User: How does this antibody Fv sit on its target, an HTH dtxR-type domain-containing protein from unclassified Lachnospiraceae?

Target: MKKKKSVEDYLKTVYILSKNKDVHGADIARAIGVSRPTVCVSLKALEEEGYILMDDAREVHLTEKGLQIAEETYERHNTLC

Starting design: VH: EVQLVESGGGLVQPKGSLKLSCAASGFLFTYLNMNWVRQAPGKGLEWVARIQSKPYNYVTYYADSVKDRFTISRDDSQSMLYLQMNNLKTEDTAMYYCVRGSSAYWGQGTSVTVSS VL: DIQMTQSPASLSASVGETVTITCRASGNIDENLAWFQQKQGKSPQLLVYNADDLADGVPSRFSGSGSGTQYSLKINSLQPEDFGSYYCQHTNYPPYTFGGGTKLEIK

Predicted complex (target, then binder):
Amino acid sequence: MKKKKSVEDYLKTVYILSKNKDVHGADIARAIGVSRPTVCVSLKALEEEGYILMDDAREVHLTEKGLQIAEETYERHNTLC
Amino acid sequence: EVQLVESGGGLVQPKGSLKLSCAASGFLFTYLNMNWVRQAPGKGLEWVARIQSKPYNYVTYYADSVKDRFTISRDDSQSMLYLQMNNLKTEDTAMYYCVRGSSAYWGQGTSVTVSS
Amino acid sequence: DIQMTQSPASLSASVGETVTITCRASGNIDENLAWFQQKQGKSPQLLVYNADDLADGVPSRFSGSGSGTQYSLKINSLQPEDFGSYYCQHTNYPPYTFGGGTKLEIK
């Protein structure tokens, strides 16, 4: 439960930021309010699960799998509000 | 090795059309947002257009100076970025660069000259 | 749209000096700012992203700083290879406008 919510928070954050800009780990750290090392560990895990791609310029990209979860998480939040 | 190679530049008359291409290699093109940036001779850099990656439904953005005249597009199966330029003006004369994402990688550029 | 005002437009300096180039955004860009170096006849190269993060391979004598609407690029102990043009660009949301550029010349 706690692990799934953290994953959903990361993917939603990348989704929101990516609408208008390219995203680095520092952007995610600022948005969520956690340290850069913590974000680095979480992003590596998300990449291993196929939710994101980390490129050689340190940019974070959603995969189709990651986008599906991000969109569902975003829609659920907006529906409850 | 990341490579971006532009082509399709040349001399064109005002109100003419030209289509630029950028061949990309060395990365998973379908996941990367792409941009065109231009530089008029002896002038500064000007962002022209952006196309989002497939996960973001290829949403496009344009500078006001080119809106409704230029169309950015991509072909992920061939790892190609395009810029269709219509109704060209002399002020469109520039070196045009293909740029990946947050601008860590630039091509070498292709030159466009719009002149009578 | 955000306008970027870059200063100075040109700058002369000697090898070994420290120089600072500034950019002001017409609105808050939340540290979404990049700096580029362009040598004559070459494509621009990324130096700094997110205001203060150095791109890979960029010497540590380059540093970026700033927040809100005010940003700076500092070059410590200038080297011969540092002469050229410098541009800032905001990366917050389209249009991603550039500053007007700074030409850094050897004195």

Reply: Every structure and binding outcome here comes from computation, not experiment. Numbering is sequential along each chain, with HC for heavy and LC for light.

HC Asn33, Arg50 and Ser102 converge on the target's loop residue Asp22, while HC Arg100 pairs with target Asp55 and Asp56. CDR-H1 lies against target Leu53, His61 and Glu64. The LC meets target Asn20, Lys21 and His24, and its acidic residues pair with target Arg30, Arg36 and Arg58.

User: What does LC N92M do?

Reply: It is expected to hurt. In CDR-L3, both Asn92 and methionine only graze target Asn20 and Lys21, so the contacts don't explain the drop. The starting design remains the running best.

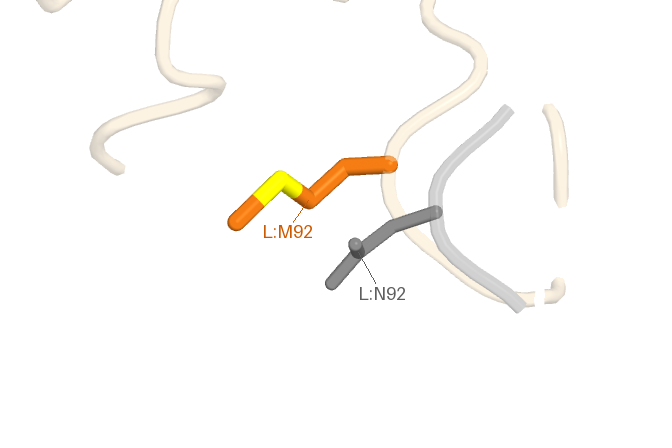
LC N92M, with the old side chain gray and the new one orange; target residues, blue in these close-ups, are too distant to appear. Here and below, any dashes link polar atoms that lie close in one sampled model; the text follows the consensus of the predictions, so the two can differ.

User: And HC G101K?

Reply: Predicted affinity falls sharply. Gly101 in CDR-H3 just brushes target Asp22 and Glu59, and the lysine mutant cannot be placed on the target with confidence. A positive charge might seem suited to those acids, but there may be no room for it, or the loop may need glycine's flexibility.

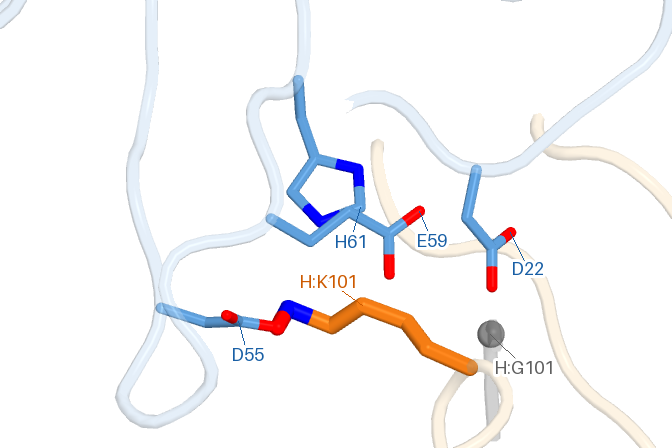
HC G101K with target Asp22, Asp55, Glu59 and His61.

User: What about HC R100N with LC N92Y?

Reply: The pair is predicted to impair binding. HC Arg100 in CDR-H3 forms salt bridges with target Asp55 and Asp56, whereas neutral asparagine hardly reaches Asp55 and Glu59. LC Tyr92 only skims target Asn20. HC Glu1 and Phe27 gain contacts, but HC Leu32, Tyr61 and Ser102 lose some. The missing charge is a plausible cause, though this mutant cannot separate the two mutations.

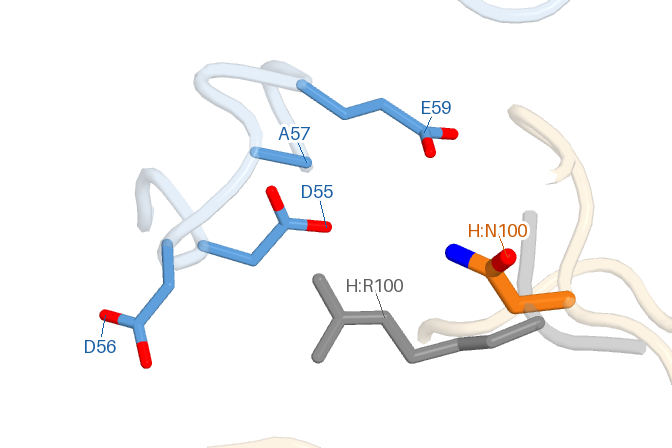
HC R100N with target Asp55, Asp56, Ala57 and Glu59.

User: How does LC E31K/N32D fare?

Reply: Predicted affinity rises, and this becomes the running best. In CDR-L1, Glu31 has a salt bridge to Arg30 on a target helix, which Lys31 scarcely contacts. Asp32 takes over that pairing and replaces Asn32's hydrogen bond to target Lys21 with a salt bridge, although it sits near the like charge of target Asp27. The LC Asp30 backbone also gains a hydrogen bond to target Arg30. The rearranged charges may suit this mixed patch, but neither mutation can be credited alone.

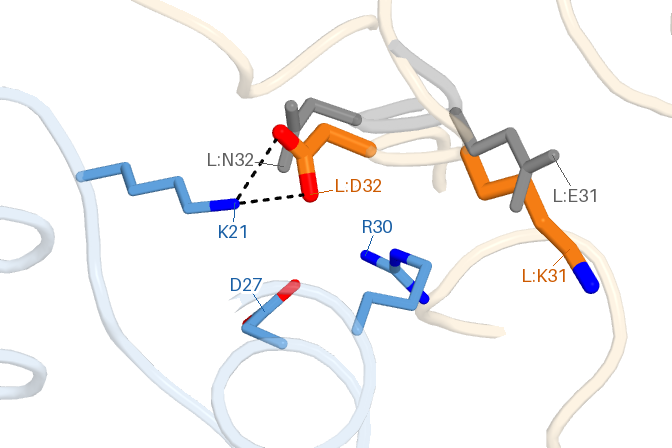
LC E31K/N32D with target Lys21, Asp27 and Arg30.

User: What happens with HC Y31H?

Reply: Predicted affinity holds about level, so it is not kept. Tyr31 in CDR-H1 rests against target Leu53, Thr63 and Glu64, and hydrogen-bonds to Glu64. The smaller histidine retains only the backbone hydrogen bond to target His61, suggesting that the tyrosine's side-chain contacts add little.

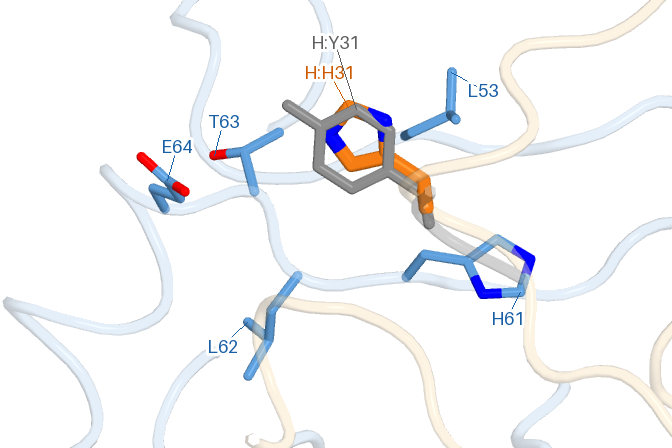
HC Y31H with target Leu53, His61, Thr63 and Glu64.

User: And HC R100A?

Reply: It is expected to reduce affinity greatly. Alanine loses the salt bridges to target Asp55 and Asp56 and makes no lasting contact. CDR-H1 contacts shift too, with HC Leu28 leaving target Leu53 and HC Tyr31 leaving target Glu64. This lone mutation isolates Arg100, whose long, positive side chain appears to anchor the loop on the acidic pair.

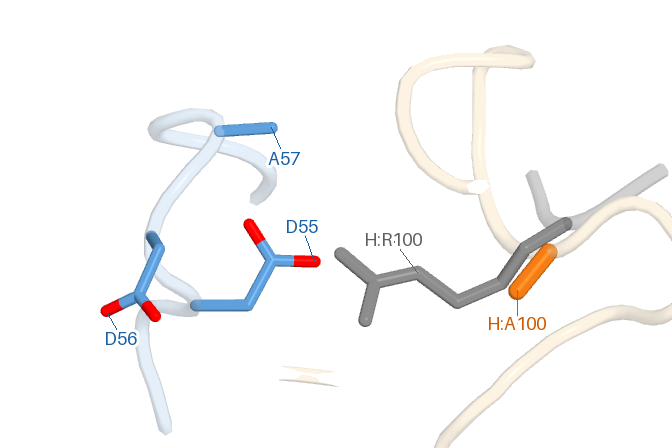
HC R100A with target Asp55, Asp56 and Ala57.

User: What does HC Y56L do?

Reply: It is predicted to improve binding and joins the running best. Tyr56 in CDR-H2 hydrogen-bonds to target Ser18 and lies against Ser18 and Leu62. Leucine keeps only the packing on Ser18, and LC Asp32 loses its bridge to target Arg30. A smaller hydrophobic side chain may fit more comfortably, but the contacts alone don't account for the gain.

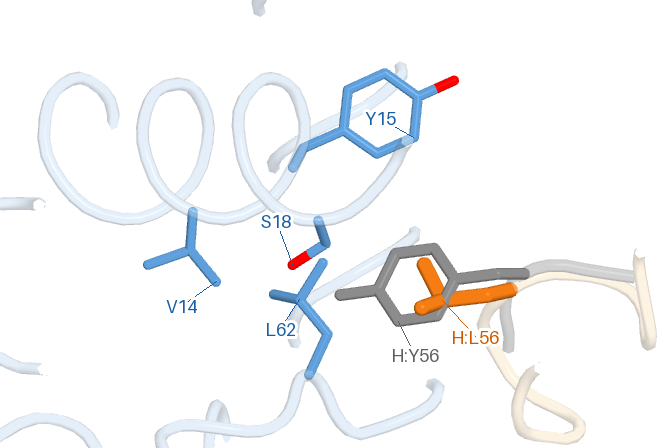
HC Y56L with target Val14, Tyr15, Ser18 and Leu62.

User: How about LC D56S?

Reply: Predicted affinity is essentially unchanged, and LC Asp56 stays. This CDR-L2 residue forms a salt bridge with target Arg58, while serine holds no stable contact. The bridge may be worth little, as is common when water competes for both charges.

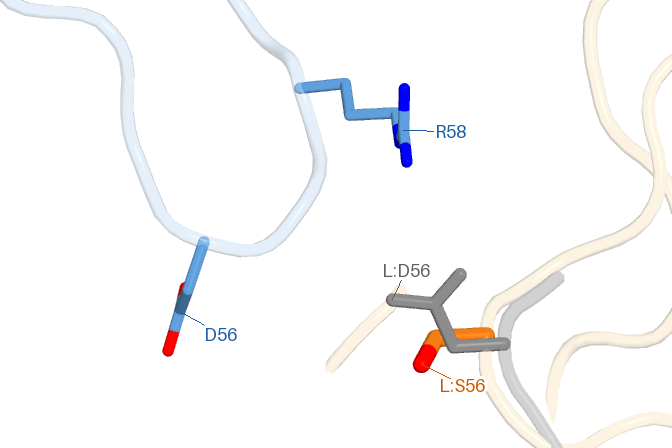
LC D56S with target Asp56 and Arg58.

User: And LC D32K/T91S?

Reply: The pair is expected neither to help nor to hurt, and is set aside. Lys32 still lies against target Lys21, but trades the salt bridge there for one with Asp27 and hydrogen-bonds to the Asp22 backbone. In CDR-L3, Ser91 stays as marginal as threonine. LC Asp30, Asn50 and Asn92 gain polar contacts with target Arg30, His24 and Lys21, respectively. This patch offers both charges, which may let it accommodate the reversal.

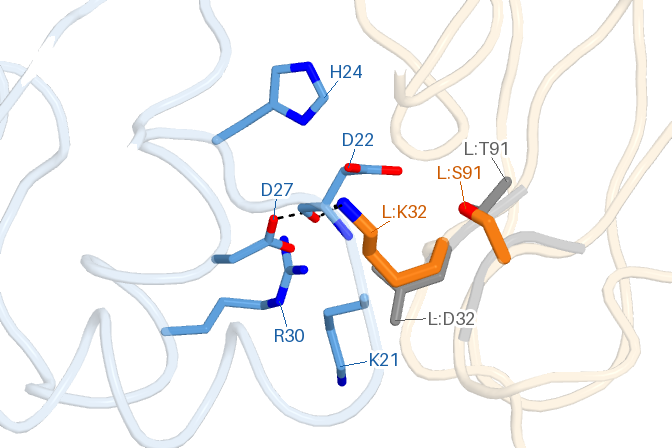
LC D32K/T91S with target Lys21, Asp22, His24, Asp27 and Arg30.

User: What about LC D32E?

Reply: Predicted affinity is lower. Glutamate keeps the packing and salt bridge with target Lys21, adds a bridge to Arg30, and remains close to Asp27. The contacts don't explain the loss, though the longer acid might place its charge awkwardly beside target Asp27.

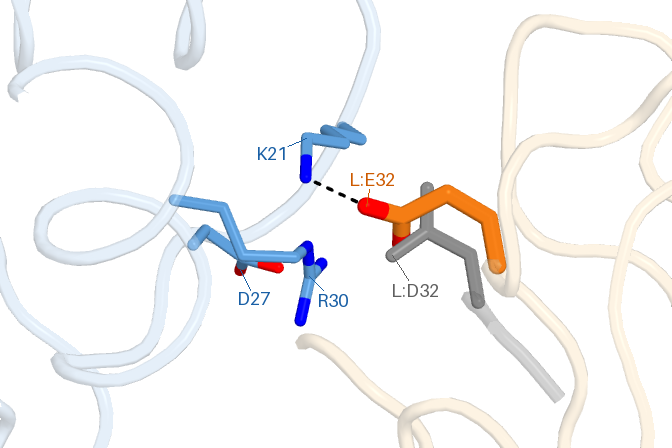
LC D32E with target Lys21, Asp27 and Arg30.

User: How does HC S102P fare?

Reply: It is expected to hurt badly. Ser102 in CDR-H3 hydrogen-bonds through its backbone to target Asp22 and Glu59, and through its side chain to Glu59. Proline merely rests against Asp22, and HC Gln52 loses its bond to the target Lys19 backbone. With neither a backbone NH nor a hydroxyl, proline cannot donate to these acids, which probably explains much of the loss.

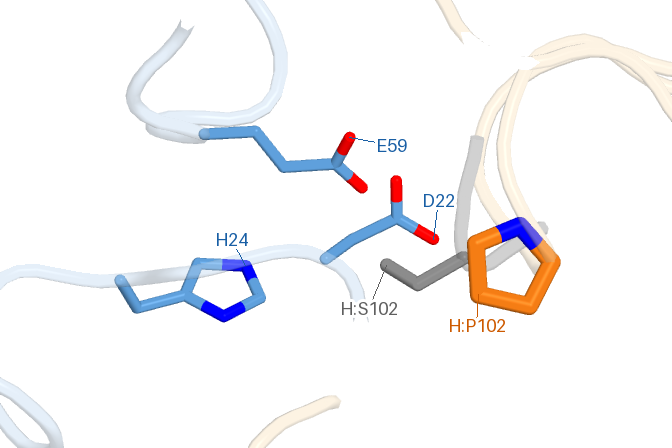
HC S102P with target Asp22, His24 and Glu59.

User: And LC N92L?

Reply: Predicted affinity barely moves, so Asn92 stays. Leucine, like asparagine, only brushes target Asn20 and Lys21. LC Asp32 regains its bridge to target Arg30, while LC Pro94 comes away from target Asn20. Nothing in these contacts clearly shows why leucine is tolerated when methionine is not.

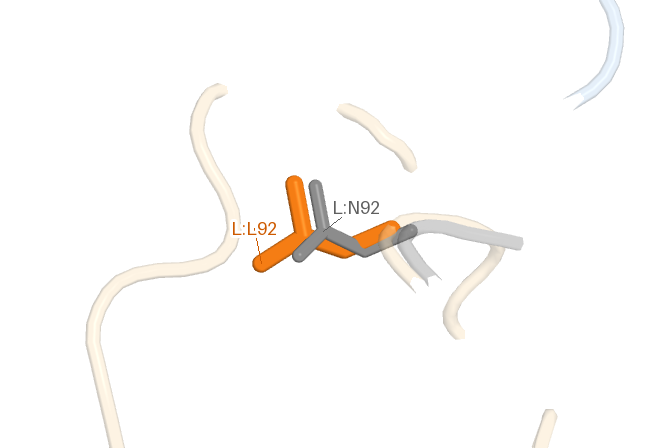
LC N92L, with no target residue near enough to draw.

User: What does LC D32N do?

Reply: It leaves predicted affinity about the same, and Asp32 is retained. The original asparagine still packs against target Lys21, with a hydrogen bond replacing the salt bridge and no charge to repel target Asp27. Those effects may cancel. This hints that Lys31 contributes to the E31K/N32D gain, although the background now also includes HC Leu56.

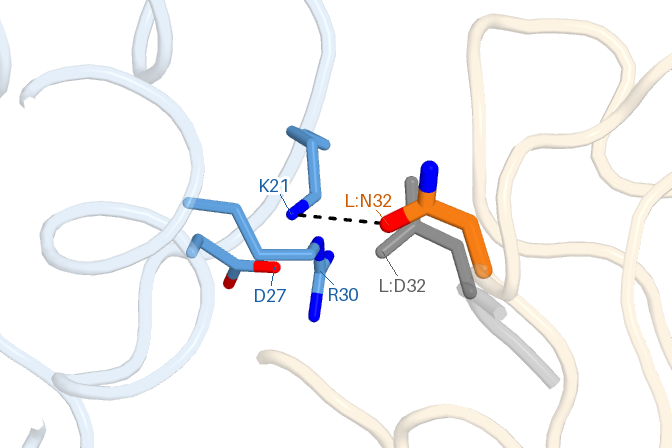
LC D32N with target Lys21, Asp27 and Arg30.

User: What about HC L56A with LC Y96A?

Reply: Predicted affinity falls steeply. HC Leu56 packs against target Ser18, and LC Tyr96 in CDR-L3 hydrogen-bonds to the target Asn20 backbone. Neither alanine keeps a dependable contact. HC Tyr31 also lets go of target Glu64, and LC Pro94 of target Asn20. The small side chains probably leave gaps, but the loss cannot be assigned to either one.

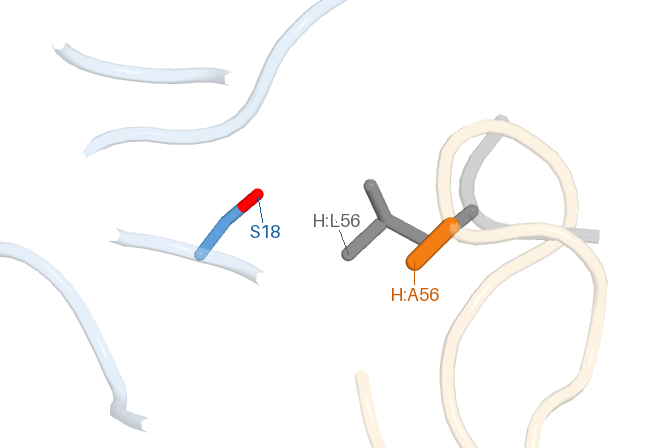
HC L56A with target Ser18.

User: And HC P55I?

Reply: It is expected to enhance affinity and enters the running best. Pro55 in CDR-H2 touches target Leu62 and Thr63, while isoleucine reaches Thr63, Glu64 and Leu67 at the start of a helix. HC Leu28 and Tyr31 give up some packing, and LC Asp32 bridges to target Arg30 again. The branched hydrophobic side chain plausibly covers Leu67 and its neighbours better than proline's compact ring can.

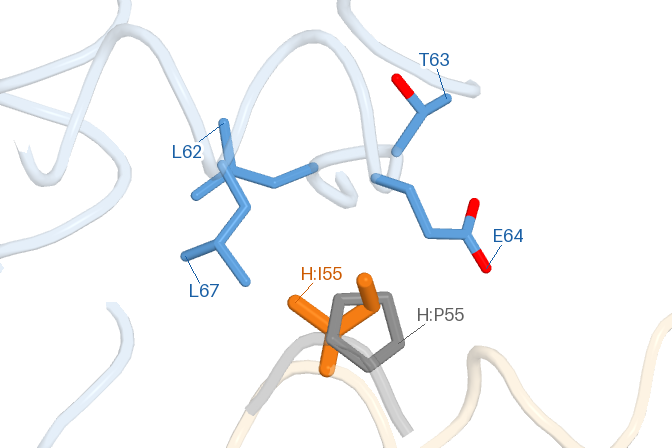
HC P55I with target Leu62, Thr63, Glu64 and Leu67.

User: How about LC Y96R?

Reply: Predicted affinity is much the same, so Tyr96 stays. Arginine exchanges the hydrogen bond to the target Asn20 backbone for a salt bridge with Asp22. LC Asn92 gains packing against target Lys21, while HC Ile55 loses it at target Thr63. One long side chain with a polar tip apparently substitutes for another.

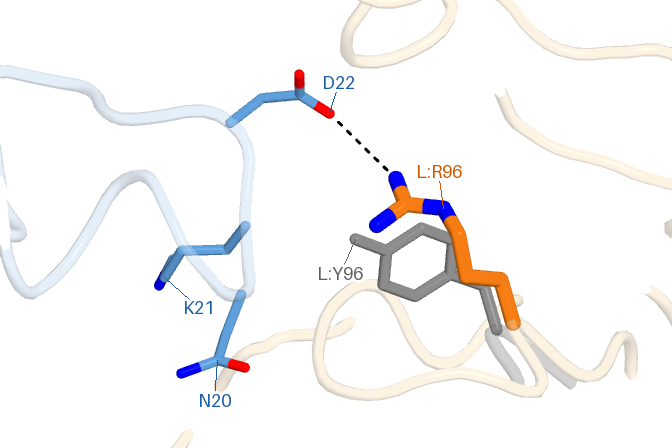
LC Y96R with target Asn20, Lys21 and Asp22.

User: What does HC Y31H do with HC Ile55 and Leu56 in place?

Reply: It is expected to make little difference and is not adopted. Histidine keeps the packing against target Leu53 and the backbone bond to His61, losing the hydrogen bond to Glu64. That bond looks dispensable in both backgrounds.

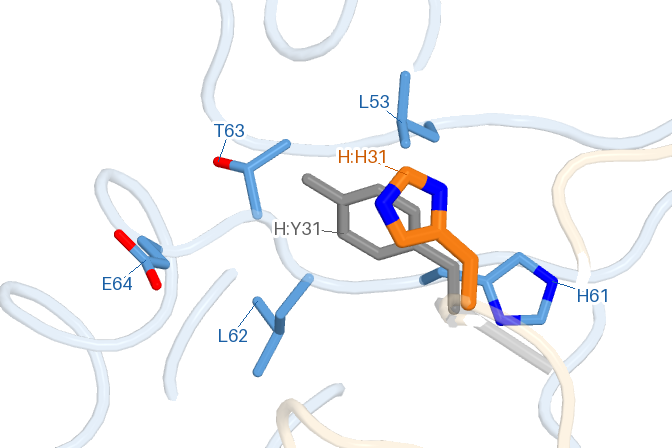
HC Y31H with target Leu53, His61, Thr63 and Glu64.

User: And HC L32S?

Reply: Predicted affinity is about equal, and the running best stands. Leu32 in CDR-H1 leans on His61 in a target strand, which the small, polar serine hardly touches. That packing seems to contribute little.

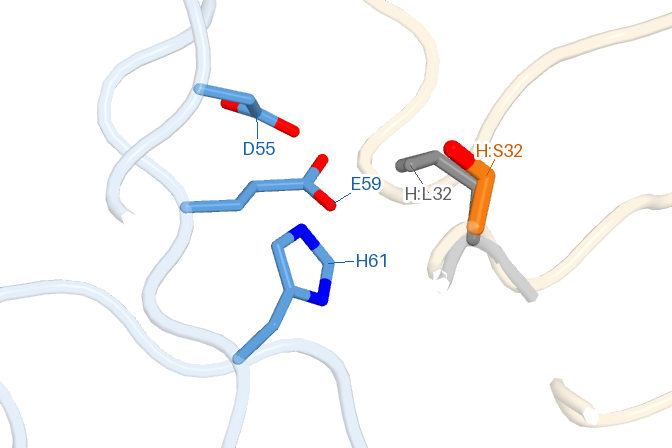
HC L32S with target Asp55, Glu59 and His61.

User: Which design comes out best overall?

Reply: The one carrying HC P55I/Y56L and LC E31K/N32D. Its predicted affinity is far higher than the starting design's, and its interface is modelled with confidence.

Final design: VH: EVQLVESGGGLVQPKGSLKLSCAASGFLFTYLNMNWVRQAPGKGLEWVARIQSKILNYVTYYADSVKDRFTISRDDSQSMLYLQMNNLKTEDTAMYYCVRGSSAYWGQGTSVTVSS VL: DIQMTQSPASLSASVGETVTITCRASGNIDKDLAWFQQKQGKSPQLLVYNADDLADGVPSRFSGSGSGTQYSLKINSLQPEDFGSYYCQHTNYPPYTFGGGTKLEIK

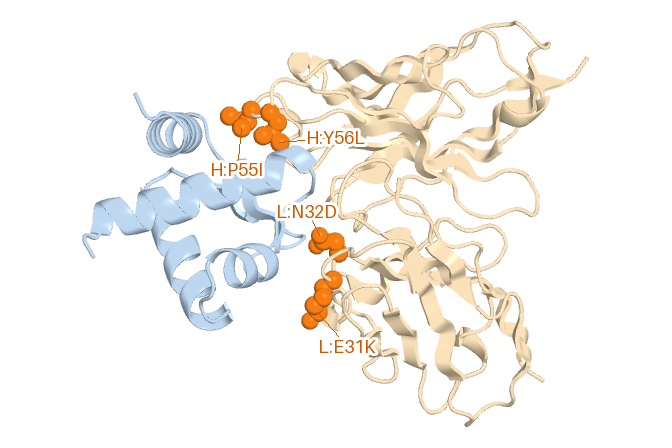
The whole final complex, with the target pale blue, the binder pale orange and side chains that differ from the start as orange spheres.

User: What does this target want from a binder?

Reply: The predictions favor a CDR-H3 matched to the target's acids: arginine at HC 100 for target Asp55 and Asp56, glycine at HC 101, and serine at HC 102 donating hydrogen bonds to target Asp22 and Glu59. HC Asn33 and Arg50 also hold target Asp22, though neither is tested by mutation.

In CDR-H2, they favor branched hydrophobic side chains, with HC Ile55 against target Thr63, Glu64 and Leu67, and HC Leu56 against target Ser18. Near target Lys21, Asp27 and Arg30, they favor LC Lys31 with aspartate or asparagine at LC 32. LC 96 accepts tyrosine or arginine, and HC 31, HC 32 and LC 56 tolerate the smaller residues tried.

The changes predicted to be most costly are alanine at HC 100, lysine at HC 101, proline at HC 102, and alanine at HC 56 and LC 96 together. Glutamate at LC 32 and methionine at LC 92 are also disfavored. An extra salt bridge does not by itself mean higher predicted affinity on this target.